Target, a bacterial CRM domain-containing protein: MNAKKRSKLSSLSHHLDPLVFIGRGGVNDGVINSIEKNIEKYELIKVKFNDHKENKKELSKKISETLDCEVVKIIGHTLILYKENSDSEKRSIKV

Starting antibody Fv (chains H: and L:, each numbered sequentially; target residues take no prefix): VH: QVQLQQSGPDVVRPGVSVKISCKGSGYTFDDSFMHWVKQSHAKSLEWIGVIFTGFDQLKYNQKFKGKAAITVDKSSSTAYLELARLTSEDSAIYYCASKDYLLGDYYWGQGTSVTVSS VL: DIVLTQSPATLSVTPGDSVSLSCRASQTVYNELHWYQQKSHESPRLLIKYATESVSGIPSRFSGSGSGTDFTLSINSVETEDFGMYFCQQIDDLPRTFGAGTKLELK

Predicted starting complex, target first:
């Protein structure tokens, strides 16, 4: 993903509310399944760390590798993920 | 234009339940966040919880678990807040507030007064 | 829970005065803080989002500053329509929390 696309996705993400929350259970199967279905529909999503905040970079990498999605940024306790829908007619983000 | 229309005021006896409605129009209800907020005695605002209508994903303030239940009916674009086993401490104004997933600011309903009287 | 402490509790002013309202968070909330106005018998009205960002339809005399734990809402040249309650809200962590409010009233 080039720097121009990353910058536009970051700007679009600024006012998103979190769709997924990472609590005491960490990045378990439930969290992964929730991210997968939300990112497929909305492509650009915000994930919030309510717990495991000291491990957020490591956990973000795990999510990105597991779901084959891009980390747009990590700011505060917030993770921004992007995965372009392969079906061009289902795409909600225009970049 | 976005509108959130809440049900009218309720006066109820202690121990019963009440169900408040919030009907959304003028935006994509099925891809939106719907929050509920309690305001007791004109000042104190407390966040009750949120539902994301796209996948019925719920989060509650721990303080309201067992007291409040948030549901939606997508076919009528209406969210509900049910309050169980009411006491005088539940007397408040209850607001819904909603935001479209990608593009919106939060819009607030007009509020619903709940009065629990013996 | 993140506690938001608003001060002063009441601020008595004359129209034309400029005032500042304080909101202090018990831990950093970064820029994830909103300011609301609430007049008697009305729902809250968003004034400032993300600590400093203007909201469409809000008079320019309202501005926000601060980040982290210390936030300020400024009203430059208060008008009579501005009297009422002002709340801060943090949206960084769950549960979302509000301050107890500052009442702005005529001196």

All structures and binding outcomes here are computed predictions rather than measurements.

## Step 1

In CDR-H3, H:Y101 lies against target L16, L19 and Y42 and hydrogen-bonds to the backbone of L44. Is the binder with H:Y101P predicted to be weaker or stronger?

Result: Much weaker, so the starting design remains the current lead. The variant cannot be placed reliably on the target. Proline lacks tyrosine's reach and hydroxyl, and may also distort the loop.

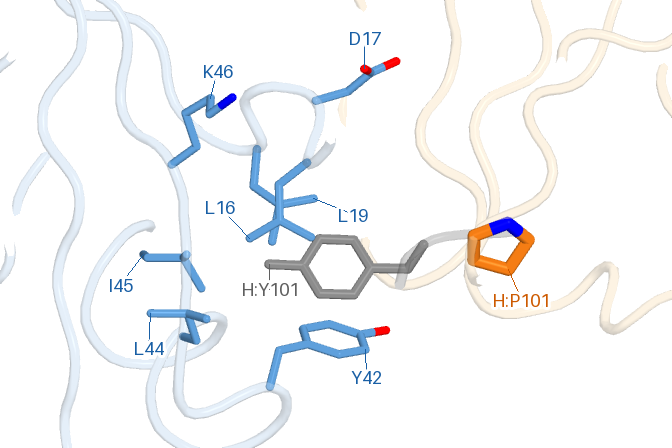
H:Y101P, overlaid on the earlier design's pose near target L16, L19, Y42 and L44, with the old side chain gray, the new one orange and target residues blue. Throughout, dashed lines are the polar contacts of just the one model drawn; some don't hold up in repeat predictions, and the text doesn't count them.

## Step 2

H:D31 in CDR-H1 forms a salt bridge with target K41 and hydrogen-bonds to Y42. L:D92 in CDR-L3 holds K48 by a salt bridge and a backbone hydrogen bond. Does H:D31R/L:D92H reduce the predicted affinity?

Result: Yes, sharply, and both are dropped. No dependable binding arrangement emerges. Each substitution removes a negative charge facing a lysine, and arginine may add repulsion, but their effects cannot be separated.

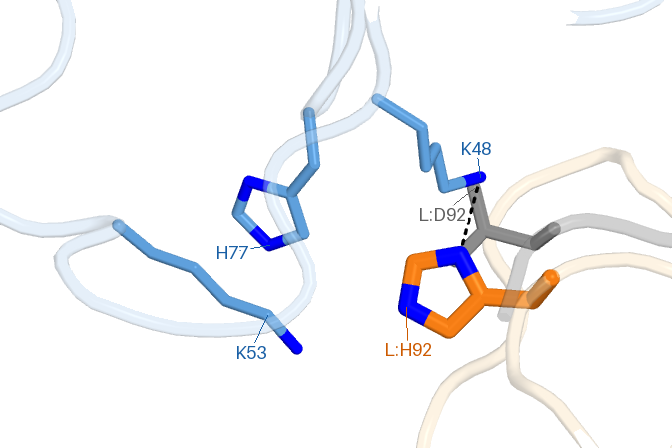
L:D92H with target K48, K53 and H77.

## Step 3

H:L102 in CDR-H3 touches target I93. Which bin does the prediction put H:L102F in: stronger binder, weaker binder or no change?

Result: Stronger binder, and this becomes the current lead. Phenylalanine keeps I93 and also reaches L16 and S92. The larger ring probably covers this mostly nonpolar patch more fully, and the gain comes even though H:K99 loses its salt bridge to D17.

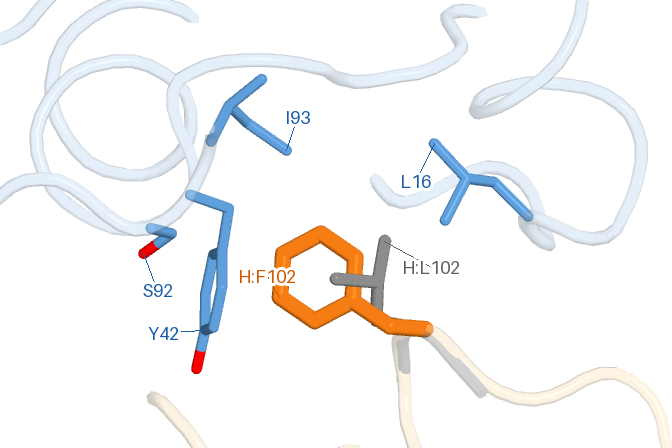
H:L102F among target L16, Y42, S92 and I93.

## Step 4

H:F33 in CDR-H1 rests on target D17 and L19, while L:Y30 in CDR-L1 rests on G76. Is H:F33Y/L:Y30A expected to harm or help the complex?

Result: It does considerable harm, so neither is kept. H:Y33 retains its contacts and adds a hydrogen bond to the D17 backbone, but L:A30 loses G76 and H:Q57 loses its bond to N38. Accommodating the hydroxyl may shift neighboring loops, though neither substitution is tested alone.

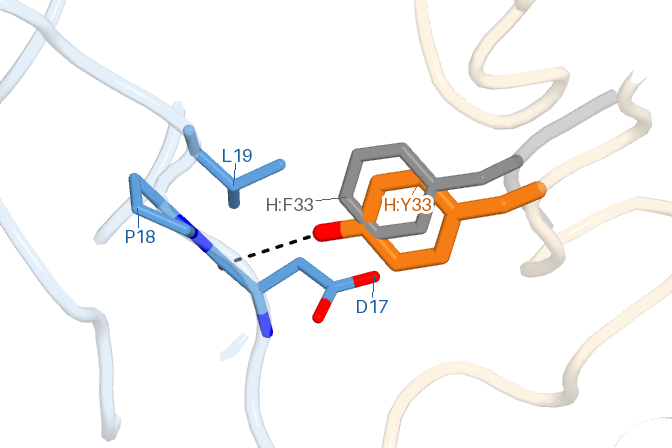
H:F33Y beside target D17, P18 and L19.

## Step 5

H:G104 in CDR-H3 only grazes target H15, and L:L94 in CDR-L3 sits against F21. Should H:G104Y/L:L94F give weaker or stronger modelled binding?

Result: Weaker; the current lead stands. H:Y104 now lies on H15, L:F94 still meets F21, and the H:K99 bridge to D17 returns. However, H:K59 leaves F21 and L:R96 loses its own bridge to D17. The added bulk may displace existing partners, or the loop may need glycine's flexibility.

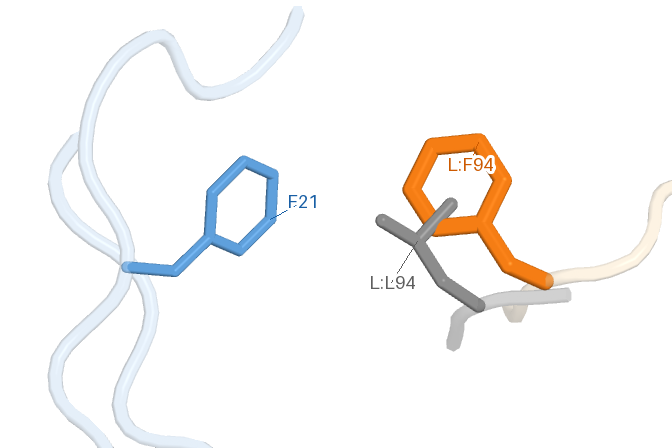
L:L94F next to target F21.

## Step 6

H:D30 in CDR-H1 is at the fringe of target K41 and Y42. H:F55 in CDR-H2 lies along the helix bearing K37, N38, K41 and Y42. Does H:D30S/H:F55Y lower the computed affinity?

Result: Yes, it lowers it, and the pair is set aside. H:S30 has no lasting contact, H:Y55 keeps K37, N38 and K41 but loses Y42, and the H:Q57 bond to N38 disappears. A looser fit along the helix is a plausible cause.

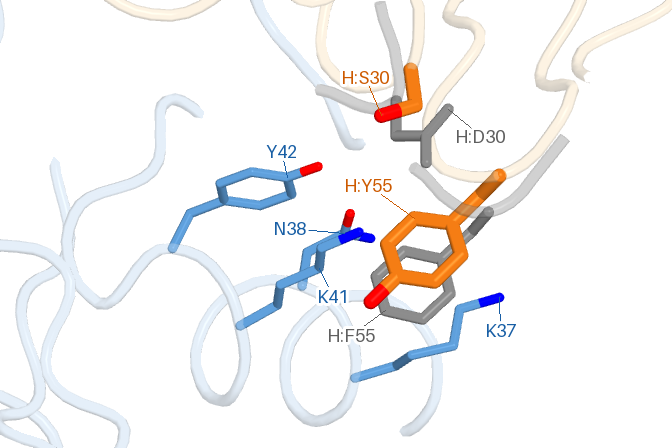
H:F55Y and H:D30S near target K37, N38, K41 and Y42.

## Step 7

H:F55 covers the target helix from K37 to Y42, and H:Y101 touches L16, L19 and Y42 while bonding to the L44 backbone. Sort H:F55Y/H:Y101F by predicted effect: stronger binder, weaker binder or no change?

Result: A much weaker binder, which is discarded. The modelled placement is too uncertain to read contacts from. Phenylalanine lacks the hydroxyl that presumably bonds to L44, a likely cost, although H:F55Y may contribute too.

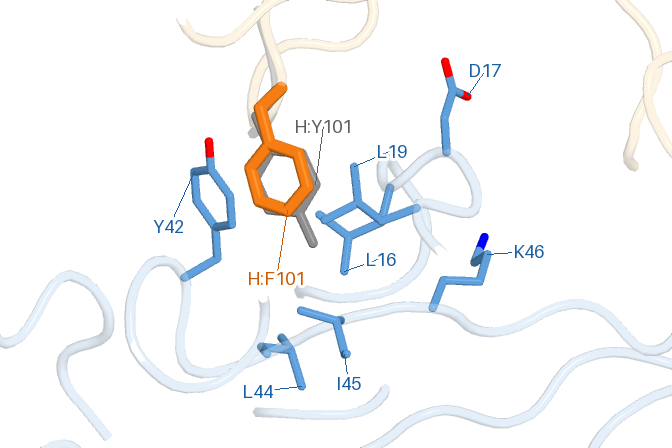
H:Y101F with target L16, L19, Y42 and L44.

## Step 8

The current lead still has H:Y101 among target L16, L19 and Y42, bonded to L44. In the prediction, is H:Y101M harmful or helpful?

Result: Very harmful, and tyrosine stays. Methionine reaches L16 and Y42 but loses L19 and the L44 bond, while H:F102 slips off S92. Regaining the H:K99 bridge to D17 does not compensate. A flexible nonpolar chain apparently cannot replace a ring with a polar tip.

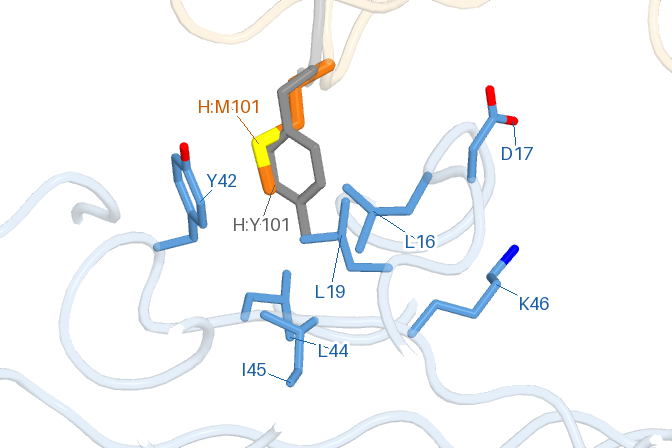
H:Y101M amid target L16, L19, Y42 and L44.

## Step 9

H:Y101I puts a branched side chain where tyrosine meets target L16, L19, Y42 and L44. Is predicted binding weaker or stronger?

Result: Far weaker, so it is rejected. Isoleucine keeps L19 and Y42 but loses L16 and L44. The H:K99 bridge returns, but H:Q57 releases the L19 backbone and H:F102 leaves S92. Every replacement tried at H:101 lacks the hydroxyl, suggesting that the site needs the L44 bond as well as nonpolar bulk.

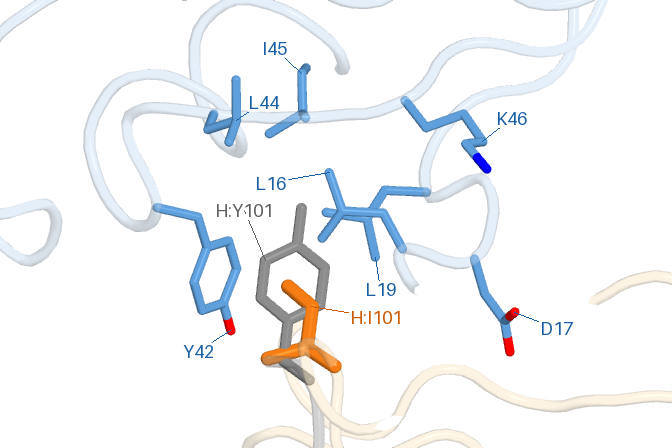
H:Y101I surrounded by target L16, L19, Y42 and L44.

## Step 10

H:Q57 in CDR-H2 hydrogen-bonds to target N38 and the L19 backbone. L:Y50 in CDR-L2 lies against H15 and bonds to its backbone. Is H:Q57H/L:Y50T expected to reduce affinity?

Result: Yes, greatly; neither is carried forward. H:H57 keeps only the L19 bond, L:T50 merely brushes H14, and L:E53 loses its bond to H15. Salt bridges gained from H:K99 to D17 and L:E32 to K46 do not rescue it. Histidine may lack glutamine's reach, and threonine seems too short to cover H15.

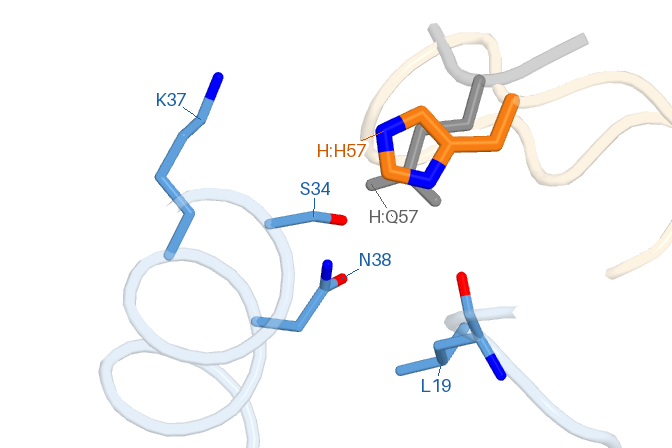
H:Q57H near target L19, S34, K37 and N38.

## Step 11

H:F55 contacts target K37, N38, K41 and Y42. Where does the prediction place H:F55Y alone: stronger binder, weaker binder or no change?

Result: Weaker binder, so phenylalanine stays. The ring again loses Y42, perhaps shifting to make room for its hydroxyl. This substitution could therefore account for the setback in step 6, while the larger one in step 7 points to an added cost from H:Y101F.

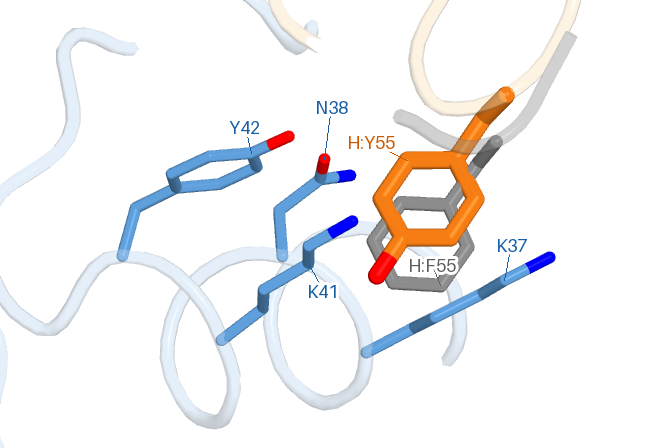
H:F55Y alongside target K37, N38, K41 and Y42.

## Step 12

H:F55 spans target K37, N38, K41 and Y42, whereas H:G104 hardly reaches H15. Is H:F55G/H:G104L modelled as harmful or helpful?

Result: Harmful, and the current lead is unchanged. H:G55 loses hold of the helix, while H:L104 settles against H15. H:Q57 trades N38 for the P18 backbone, and H:K99 regains D17. Losing the ring probably outweighs these gains, though leucine may carry its own cost.

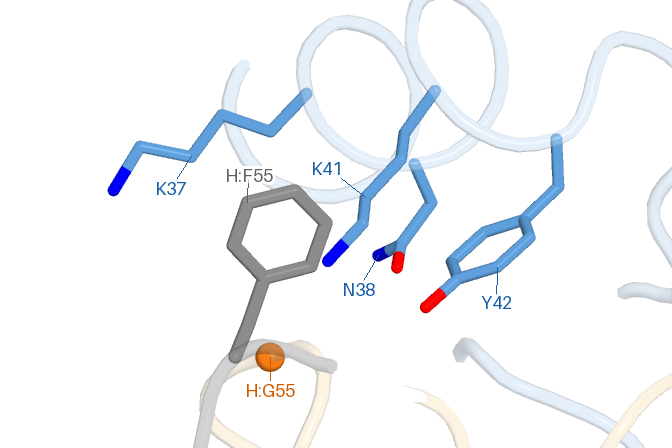
H:F55G facing target K37, N38, K41 and Y42.

## Step 13

In CDR-L1, L:Y30 touches target G76, and L:E32 has no consistent partner. Is the binder with L:Y30L/L:E32K predicted to be weaker or stronger?

Result: Stronger, and both substitutions join H:L102F in the current lead. The contacts do not explain why: L:L30 loses G76, and L:K32 sits near the like charge of K46. The H:K99 bridge to D17 returns, but it also does so in several losing variants. Neither substitution can be credited alone, though the G76 contact appears dispensable.

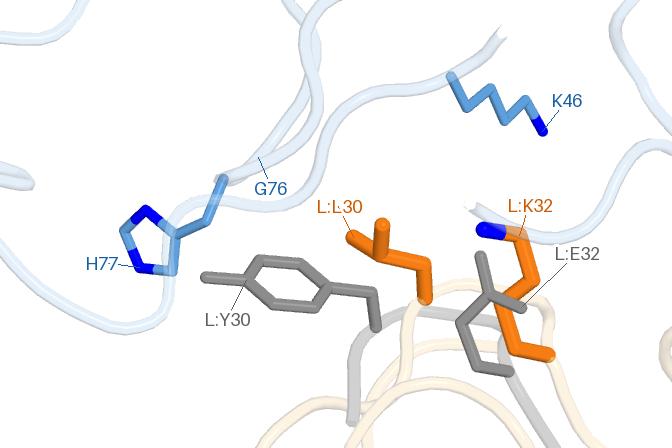
L:Y30L and L:E32K with target K46, G76 and H77.

## Step 14

H:F52 in CDR-H2 touches both target L19 and Y42. Does H:F52I reduce the modelled affinity?

Result: Yes, severely, and it is not kept. Isoleucine holds L19 but misses Y42, and H:D31 also loses its contact and hydrogen bond with Y42. The ring probably spans the gap between the target's loop and helix while helping to position its neighbor.

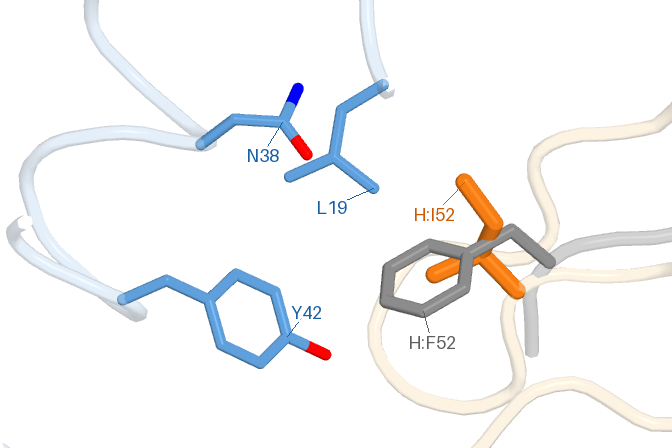
H:F52I near target L19, N38 and Y42.

## Step 15

In CDR-H3, H:L103 and H:G104 each skim target H15. Does H:L103F/H:G104R belong under stronger binder, weaker binder or no change in the prediction?

Result: Weaker binder; both are dropped. Neither new side chain finds a stable partner, and H:K99 loses its bridge to D17. All variants that enlarge H:G104 fare worse, hinting that glycine suits the loop's shape, but each includes another substitution.

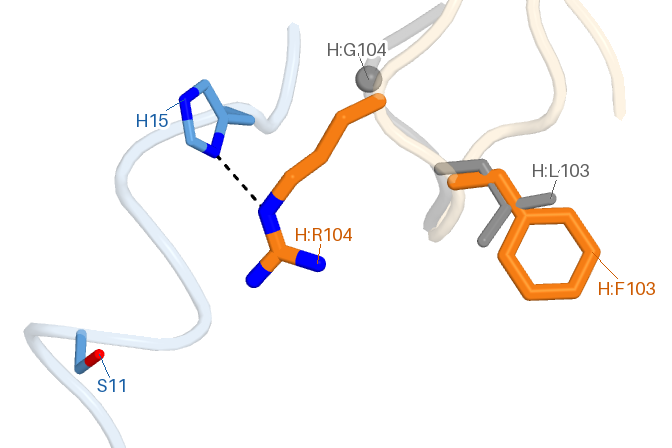
H:L103F and H:G104R beside target S11 and H15.

## Step 16

In the current lead, H:F102 nestles against target L16, Y42, S92 and I93. Is H:F102E predicted to harm or help the complex?

Result: It harms it badly, and phenylalanine stays. Glutamate keeps none of these contacts. A charged group is probably costly to bury on this mostly nonpolar patch, which fits the predicted order of phenylalanine, then leucine, then glutamate.

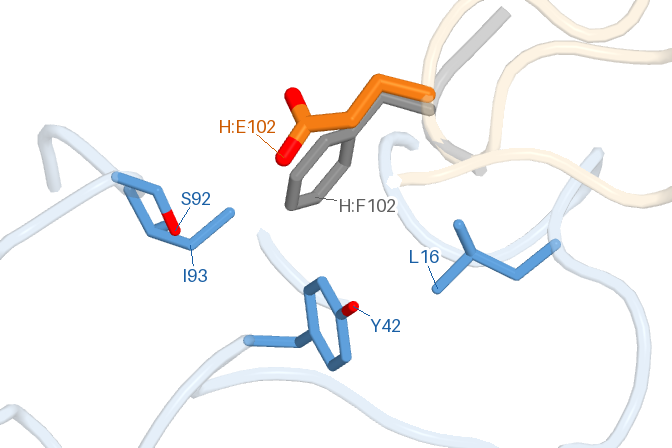
H:F102E with target L16, Y42, S92 and I93.

## The final design

The best design carries H:L102F/L:Y30L/L:E32K. Its interface is modelled with confidence, and it is predicted to bind far better than the starting antibody.

Final sequence: VH: QVQLQQSGPDVVRPGVSVKISCKGSGYTFDDSFMHWVKQSHAKSLEWIGVIFTGFDQLKYNQKFKGKAAITVDKSSSTAYLELARLTSEDSAIYYCASKDYFLGDYYWGQGTSVTVSS VL: DIVLTQSPATLSVTPGDSVSLSCRASQTVLNKLHWYQQKSHESPRLLIKYATESVSGIPSRFSGSGSGTDFTLSINSVETEDFGMYFCQQIDDLPRTFGAGTKLELK

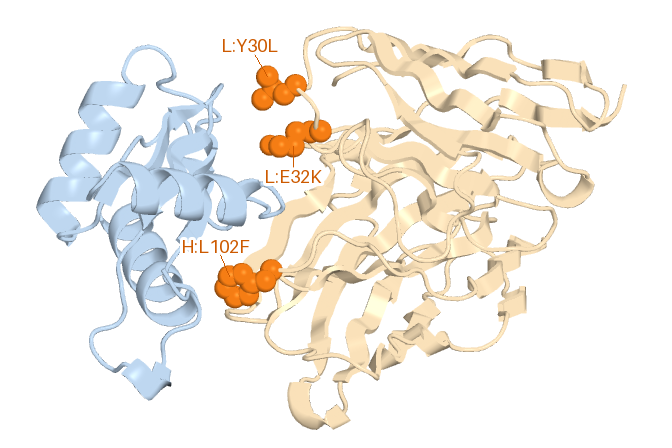
The whole final complex, with the target pale blue, the binder pale orange and the side chains that differ from the start as orange spheres.

## What this target wants

The predictions favor aromatic side chains around target L16, L19 and Y42. Single substitutions give the clearest support: tyrosine at H:101, where it can bond to the L44 backbone, and phenylalanine at H:52 between L19 and Y42, at H:55 along the helix, and at H:102 toward I93.

The favored designs also keep aspartates at H:31 and L:92 opposite K41 and K48, glutamine at H:57 between L19 and N38, tyrosine at L:50 against H15, phenylalanine at H:33, leucine at L:94 and glycine at H:104. These preferences are less certain because they come from paired substitutions, as does the unexplained benefit of L:Y30L/L:E32K.

The predictions argue against removing the central rings, adding a hydroxyl at H:55, placing a negative charge at H:102, or gaining a new contact at the expense of established ones.